Q: A leucine on a helix of the bacterial UPF0102 protein A2278_06070 is surrounded by four side chains of a designed nanobody. What surface does it belong to?

A: A hydrophobic helix face edged with basic residues, next to strands and loops. Everything said here about structures and binding is computed rather than measured.

Q: The target sequence is: MPDTRGVGGLGEKIASDFLKKSGYRVIEKNFRSRYGEIDIIALDGQDIVFVEVKLRNNLSFGSGREAVSPAKQLRIIKSAVDYIKKKSLEGRNVRFDVIEVCGRRDTVEHIKSAFGSSRLYTL

The starting nanobody, numbered sequentially rather than by an antibody scheme, is: QVQLQESGGGLVQPGGSLRLSCAASGRTDDDKDGSWFRQAPGKEREFVAVAFENMPLTFYADSVQGRFTVSRDDAKNTVYLQMNSLKPEDTAVYYCAIFMEEKDDDDIDYWGQGTQVTVSS

Predicted complex (target, then binder):
Amino acid sequence: MPDTRGVGGLGEKIASDFLKKSGYRVIEKNFRSRYGEIDIIALDGQDIVFVEVKLRNNLSFGSGREAVSPAKQLRIIKSAVDYIKKKSLEGRNVRFDVIEVCGRRDTVEHIKSAFGSSRLYTL
Amino acid sequence: QVQLQESGGGLVQPGGSLRLSCAASGRTDDDKDGSWFRQAPGKEREFVAVAFENMPLTFYADSVQGRFTVSRDDAKNTVYLQMNSLKPEDTAVYYCAIFMEEKDDDDIDYWGQGTQVTVSS
Repeated sequence: MPDTRGVGGLGEKIASDFLKKSGYRVIEKNFRSRYGEIDIIALDGQDIVFVEVKLRNNLSFGSGREAVSPAKQLRIIKSAVDYIKKKSLEGRNVRFDVIEVCGRRDTVEHIKSAFGSSRLYTL
Repeated sequence: QVQLQESGGGLVQPGGSLRLSCAASGRTDDDKDGSWFRQAPGKEREFVAVAFENMPLTFYADSVQGRFTVSRDDAKNTVYLQMNSLKPEDTAVYYCAIFMEEKDDDDIDYWGQGTQVTVSS
């Protein structure tokens, strides 16, 4: 019996495994802040990458590129700042990626810098 | 309750500059992070930039990185967006917004009314 609550967790596991095979170091999953949740947090060398995972059941639904809403983008960004403060990771570059997982084909599309990046330097 | 007023939009030639302001009034003592969004004709509203109150962190959409600068004046409860090297693709209504704590409804609590920026030759 499929558990609909487990479907998101499977997509996140597939995305996490893809990132690890791609040379990323996954350092946190399902981080919650007062602003929202970040699915995966990883390191790409010196860069901190915050990843939103989107699960798709069917490749034929238009583009797999349906955008993260502006409000959700901002919540993810604010949650990322909370994480950076909590882990004392100021001074690293930041990137926001989307990984789309098609469970039917076990395929992954990784969209780098999907909604922004930052330089975390003081002026 | 918070009220947001954007100003500084207008018509400018490609390569020009504009500075947008977003003044906040009402109860603004909780969350003073300042963010900018824009909506171009026929497009979805998109994130542009955000500046944070308590640390020297700014985030930009890739399309504006290096050309736009967001900043804050805490004494005036005002957020600025300095837009340099403007392109026709920057033509949009620009909105400021104040971020709410996470809820299931996904809405940002407060949006301004928007200010039009038009970049045309």

How do they meet?

A: The binder's Ser35, Phe37, Val50 and Phe99 surround that leucine, Leu74. CDR2 covers the target's Ile77 and Val81, while the binder's Asp33 and Asp106 form salt bridges with Lys78 and Arg75. Each variant is made from, and compared with, the best design so far, called the template.

Q: Does the F52D variant enhance binding to the target?

A: No, predicted binding is about the same, so the template stays. Phe52 in CDR2 packs against the target's Ile77, Lys78 and Val81. Aspartate keeps only Val81 but forms a salt bridge with Lys85. The pose shifts, adding framework contacts with the target's Pro70 and losing a backbone hydrogen bond to Ser117. Gains and losses plausibly cancel.

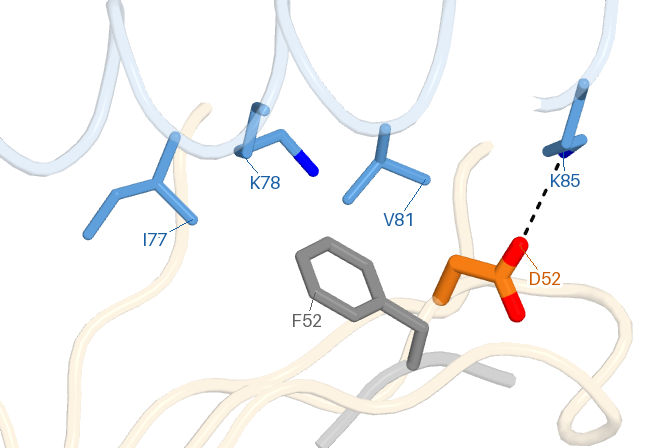
F52D beside the target's Ile77, Lys78, Val81 and Lys85, with the old side chain gray, the new one orange and target residues blue. Throughout, dashed lines are the polar contacts of just the one model drawn; the text follows the consensus of the predictions, so the two can differ.

Q: Does P56H with F59D strengthen or weaken the complex?

A: It weakens it in the prediction, which finds no reliable pose. In CDR2, Pro56 only grazes the target's Tyr121, whereas Phe59 lies against Ile77, Val81, Val94, Phe96 and Ser118. Burying a charge in that largely hydrophobic patch should be costly, but this pair cannot separate the two mutations.

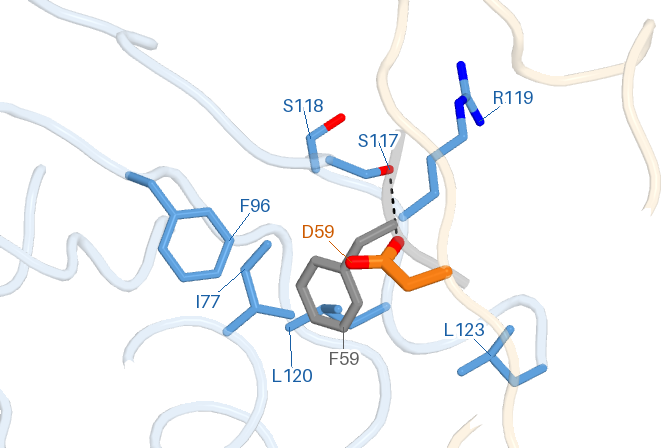
F59D with the target's Ile77, Phe96 and Ser117 to Leu120.

Q: Is binding enhanced by D31N with F99D?

A: No, it is computed to be essentially unaltered. Asp31 in CDR1 brushes the target's Tyr35 and Lys78, and asparagine makes no steady contact. In CDR3, Asp99 trades the phenylalanine's packing on Leu74 for a salt bridge with Arg75 and a backbone hydrogen bond to Lys78. These basic neighbours probably make the charge tolerable. Neither mutation is kept.

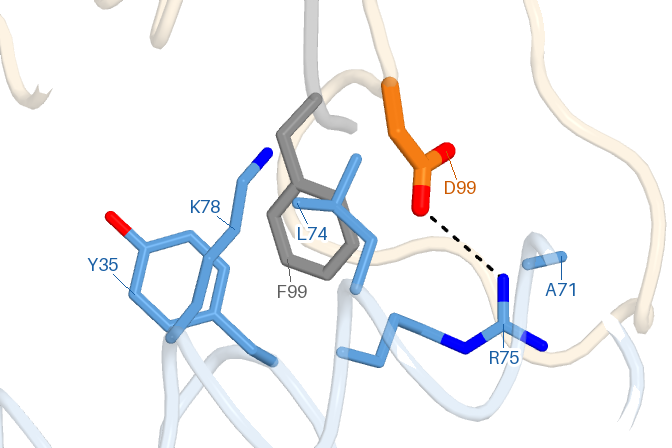
F99D near the target's Leu74, Arg75 and Lys78.

Q: Does the variant with F52W and D107E improve binding?

A: No, it reduces predicted binding, and the placement becomes uncertain. Tryptophan may be too bulky where Phe52 meets the target's Ile77, Lys78 and Val81. Asp107 in CDR3 hardly reaches Arg75, although an effect of lengthening it cannot be excluded.

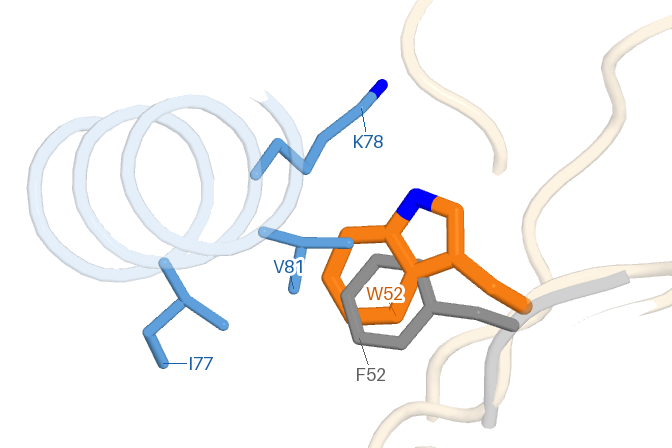
F52W with the target's Ile77, Lys78 and Val81.

Q: Does D31N with I108L strengthen or weaken the complex?

A: It does neither in the model. Asn31 just skims the target's Tyr35. Ile108 in CDR3 has no consistent contact, while leucine reaches the target's Ala71 and Leu74, and the binder's Trp111 picks up Pro70. The added packing brings no evident benefit, so the template stands.

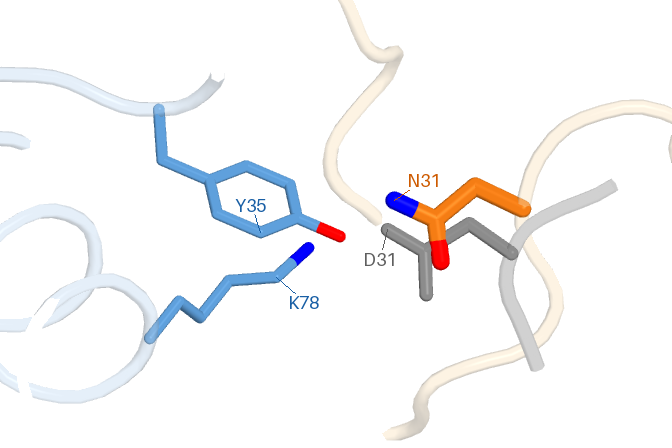
D31N with the target's Tyr35 and Lys78.

Q: Is binding enhanced by F59N with D106N?

A: No, it is predicted to be diminished, with no dependable pose. Asparagine at 59 removes the ring from the target's hydrophobic patch, and at 106 it removes the charge that pairs with Arg75. Either loss could account for the result.

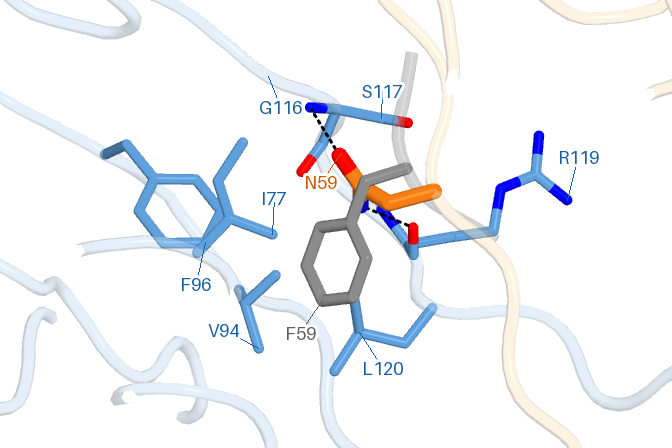
F59N among the target's Ile77, Val94 and Phe96.

Q: Does the S35R and E102D variant enhance binding?

A: No, modelled binding falls, and the docking is unresolved. The binder's small Ser35 in CDR1 sits against Leu74, where arginine would bring bulk and positive charge near the target's Lys78. Glu102 in CDR3 packs on the target's Tyr35 and shares a backbone hydrogen bond with Arg34, so shortening it may also matter.

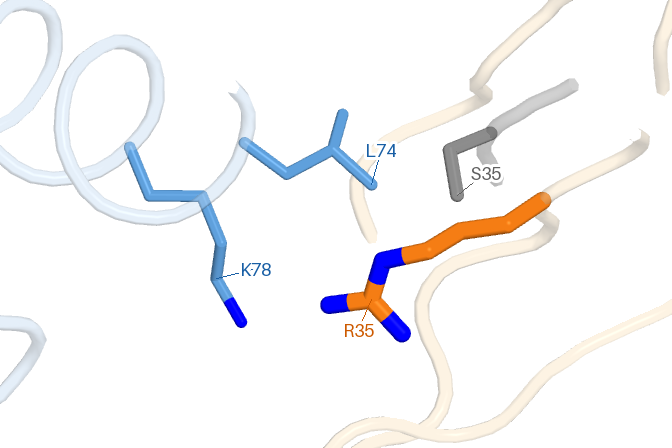
S35R beside the target's Leu74 and Lys78.

Q: Does V50H with P56Q strengthen or weaken the complex?

A: It is expected to weaken it, and no convincing pose emerges. Val50 in CDR2 rests on the target's Leu74, which may poorly accommodate a larger, polar histidine. Replacing Pro56 could also loosen the loop.

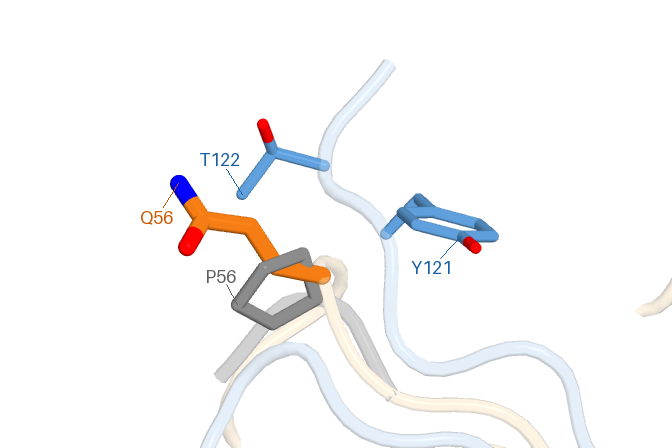
P56Q, laid onto the template's pose, near the target's Tyr121 and Thr122.

Q: Is binding enhanced by P56H alone?

A: No, predicted binding is diminished, again without a trustworthy pose. The proline's faint contact with the target's Tyr121 doesn't explain this, but its rigid ring may hold CDR2 in shape. Losing it could also explain both earlier pairs that change this position, so they say little about F59D or V50H.

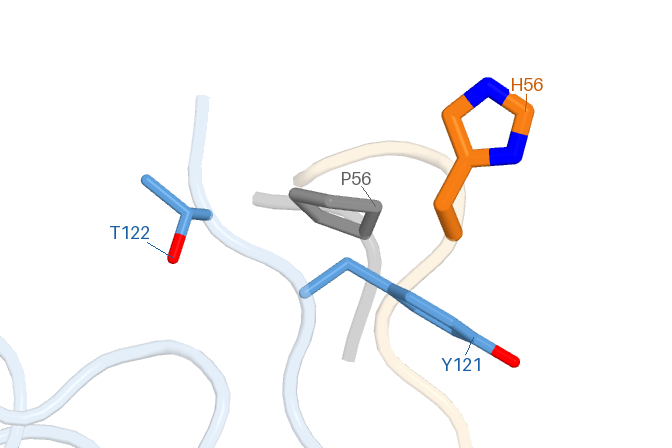
P56H near the target's Tyr121 and Thr122.

Q: Does the N54L and L57R variant enhance binding?

A: Yes, it enhances predicted binding and becomes the template. Both positions are in CDR2. Leu57 packs on the target's Val81 and Leu120. Arginine keeps Leu120 and hydrogen-bonds to Ser118 and the backbones of Glu90 and Arg92, its several donors suiting loop carbonyls. Position 54 goes from grazing the target's Lys85 to making a backbone hydrogen bond with it, and the binder's Gln65 gains Arg119. The arginine network is an attractive explanation, but neither mutation is isolated.

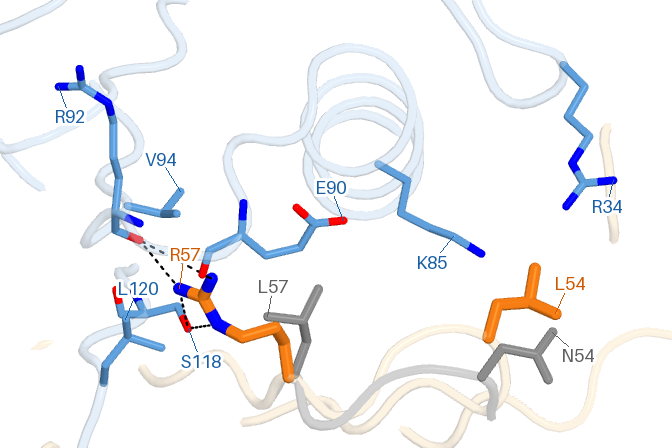
L57R and N54L with the target's Lys85, Glu90, Arg92, Ser118 and Leu120.

Q: Does M55K strengthen or weaken the complex?

A: It weakens the computed complex, leaving the pose in doubt. Met55 in CDR2 lies on the target's Val81 and Ile84. Lysine probably fares worse because it brings a charge to that hydrophobic surface, close to the target's own Lys85.

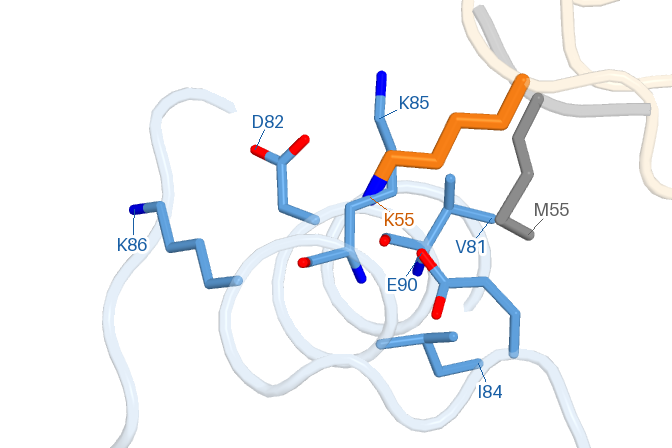
M55K, laid onto the template's pose, near the target's Val81, Ile84 and Lys85.

Q: Is binding enhanced by F99L?

A: Yes, predicted binding is greatly enhanced, and this is the new template. Phe99 packs on the target's Ala71 and Leu74, while leucine packs on Tyr35, Leu74, Arg75 and Lys78. Both make a backbone hydrogen bond to Lys78. The binder's Ile108 takes over Ala71, and Glu102 regains its backbone bond with Arg34. A compact hydrophobic side chain seems to seat CDR3 better than either the ring or the aspartate tried earlier.

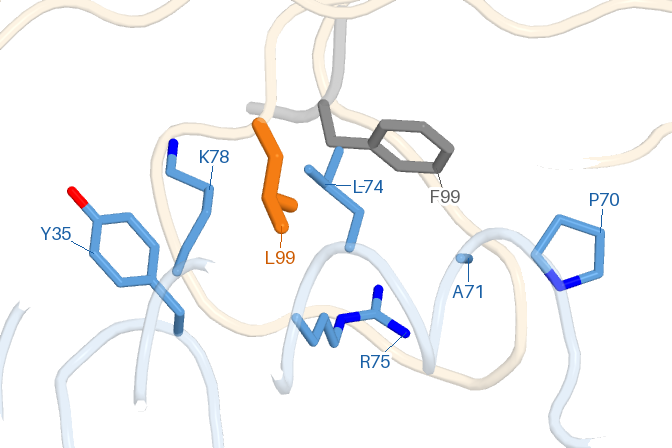
F99L among the target's Tyr35, Ala71, Leu74, Arg75 and Lys78.

Q: Does the variant with T58S, F59H and D104N enhance binding?

A: No, it sharply reduces predicted binding. Ser58 loses the threonine's backbone hydrogen bond with the target's Arg119. His59 keeps Ile77 and Phe96 but swaps Val81 and Ser118 for Gly116 and Tyr121, and the binder's Arg57 loses its bonds to Glu90 and Arg92. Asn104 in CDR3 retains the backbone bond to Arg75. That points toward disruption of CDR2, without singling out one mutation.

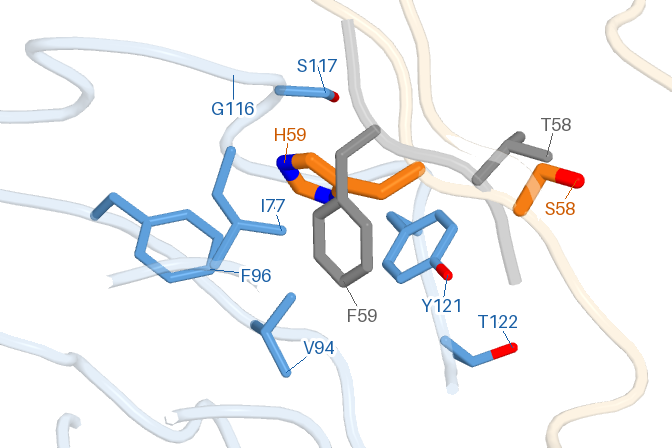
F59H and T58S with the target's Ile77, Phe96, Gly116 and Tyr121.

Q: Do F52I, M55L and E101L together strengthen or weaken the complex?

A: They strengthen it in the prediction, and all three enter the template. Ile52 keeps the target's Ile77 and Val81 but releases Lys78. Leu55 retains methionine's contacts with Val81, Ile84 and Lys85 and adds Glu90. In CDR3, Glu101 scarcely meets the target's Arg34 and Tyr35, whereas leucine packs on both, though neighbouring Glu102 loses its contacts. The binder's Phe47, Val50 and Leu54 also gain packing. Closer hydrophobic fit is the likely reason, with credit belonging to the set.

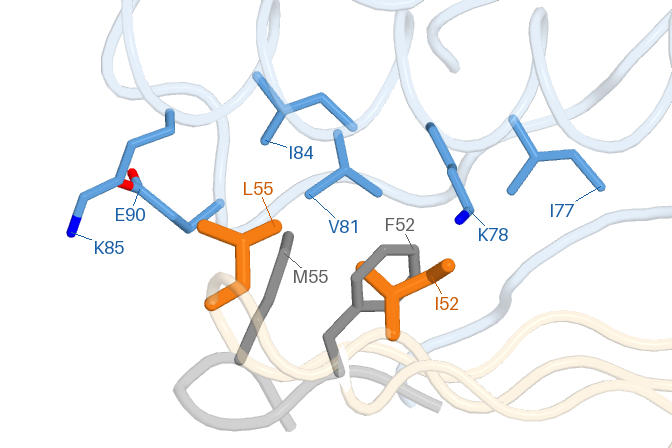
M55L and F52I along the target's Ile77, Val81, Ile84, Lys85 and Glu90.

Q: Is binding enhanced by R57Y with L101I?

A: No, it is predicted to be greatly diminished. Tyrosine packs on the target's Val81, Lys85, Glu90 and Leu120 and hydrogen-bonds to Glu90, but arginine's bonds to Ser118 and the loop backbone disappear. The binder's Val50 and Ile52 also lose Ile77. Ile101 still packs on the target's Arg34 and Tyr35, making position 57 the likelier, though unproven, cause.

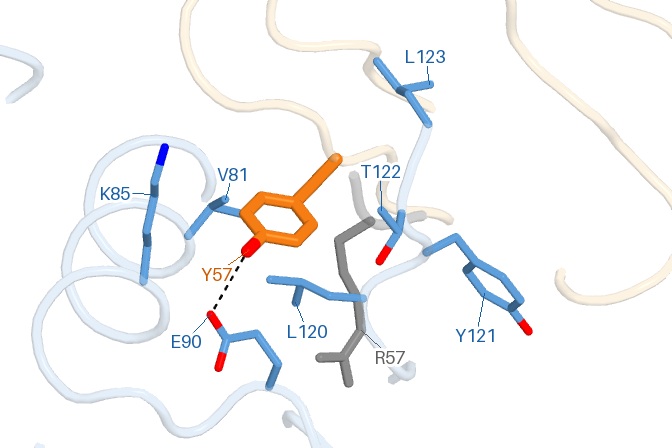
R57Y near the target's Val81, Lys85, Glu90 and Leu120.

Q: Which design is best overall?

A: The one carrying F52I, N54L, M55L, L57R, F99L and E101L. Its predicted binding is far better than the starting design's, and its interface is modelled with confidence.

Its sequence is: QVQLQESGGGLVQPGGSLRLSCAASGRTDDDKDGSWFRQAPGKEREFVAVAIELLPRTFYADSVQGRFTVSRDDAKNTVYLQMNSLKPEDTAVYYCAILMLEKDDDDIDYWGQGTQVTVSS

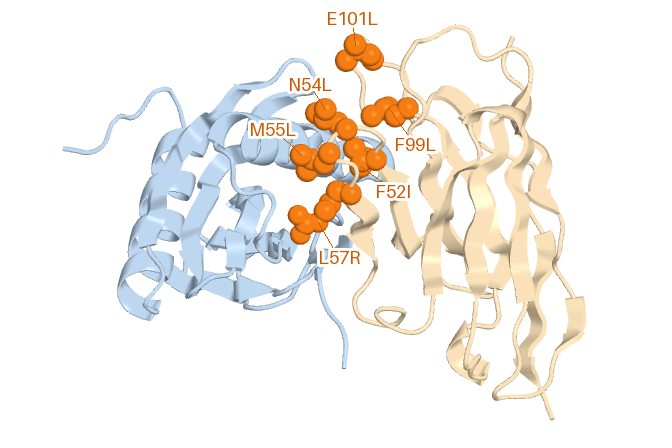
The final complex, with the target pale blue, the binder pale orange and side chains that differ from the start as orange spheres.

Q: What does this target want from a binder?

A: The predictions favor aliphatic side chains along the helix: leucine at binder position 99 against Leu74 and Arg75, and isoleucine or leucine at 52, 54 and 55 around Val81. Leu101 covers the target's Arg34 and Tyr35. They also favor keeping Phe59 in the patch formed by Ile77, Val81, Val94 and Phe96, Arg57 bonded to the loop backbones, and Pro56, presumably for loop shape. The binder's Asp31 and Asp33 pair with Lys78, and its framework hydrogen-bonds to Ser117.

The clearest things to avoid are replacing Pro56 and putting lysine at 55. Polar residues at 59, tyrosine at 57 and extra bulk at 35, 50 or 52 also look unfavorable, though that evidence comes only from combined mutations.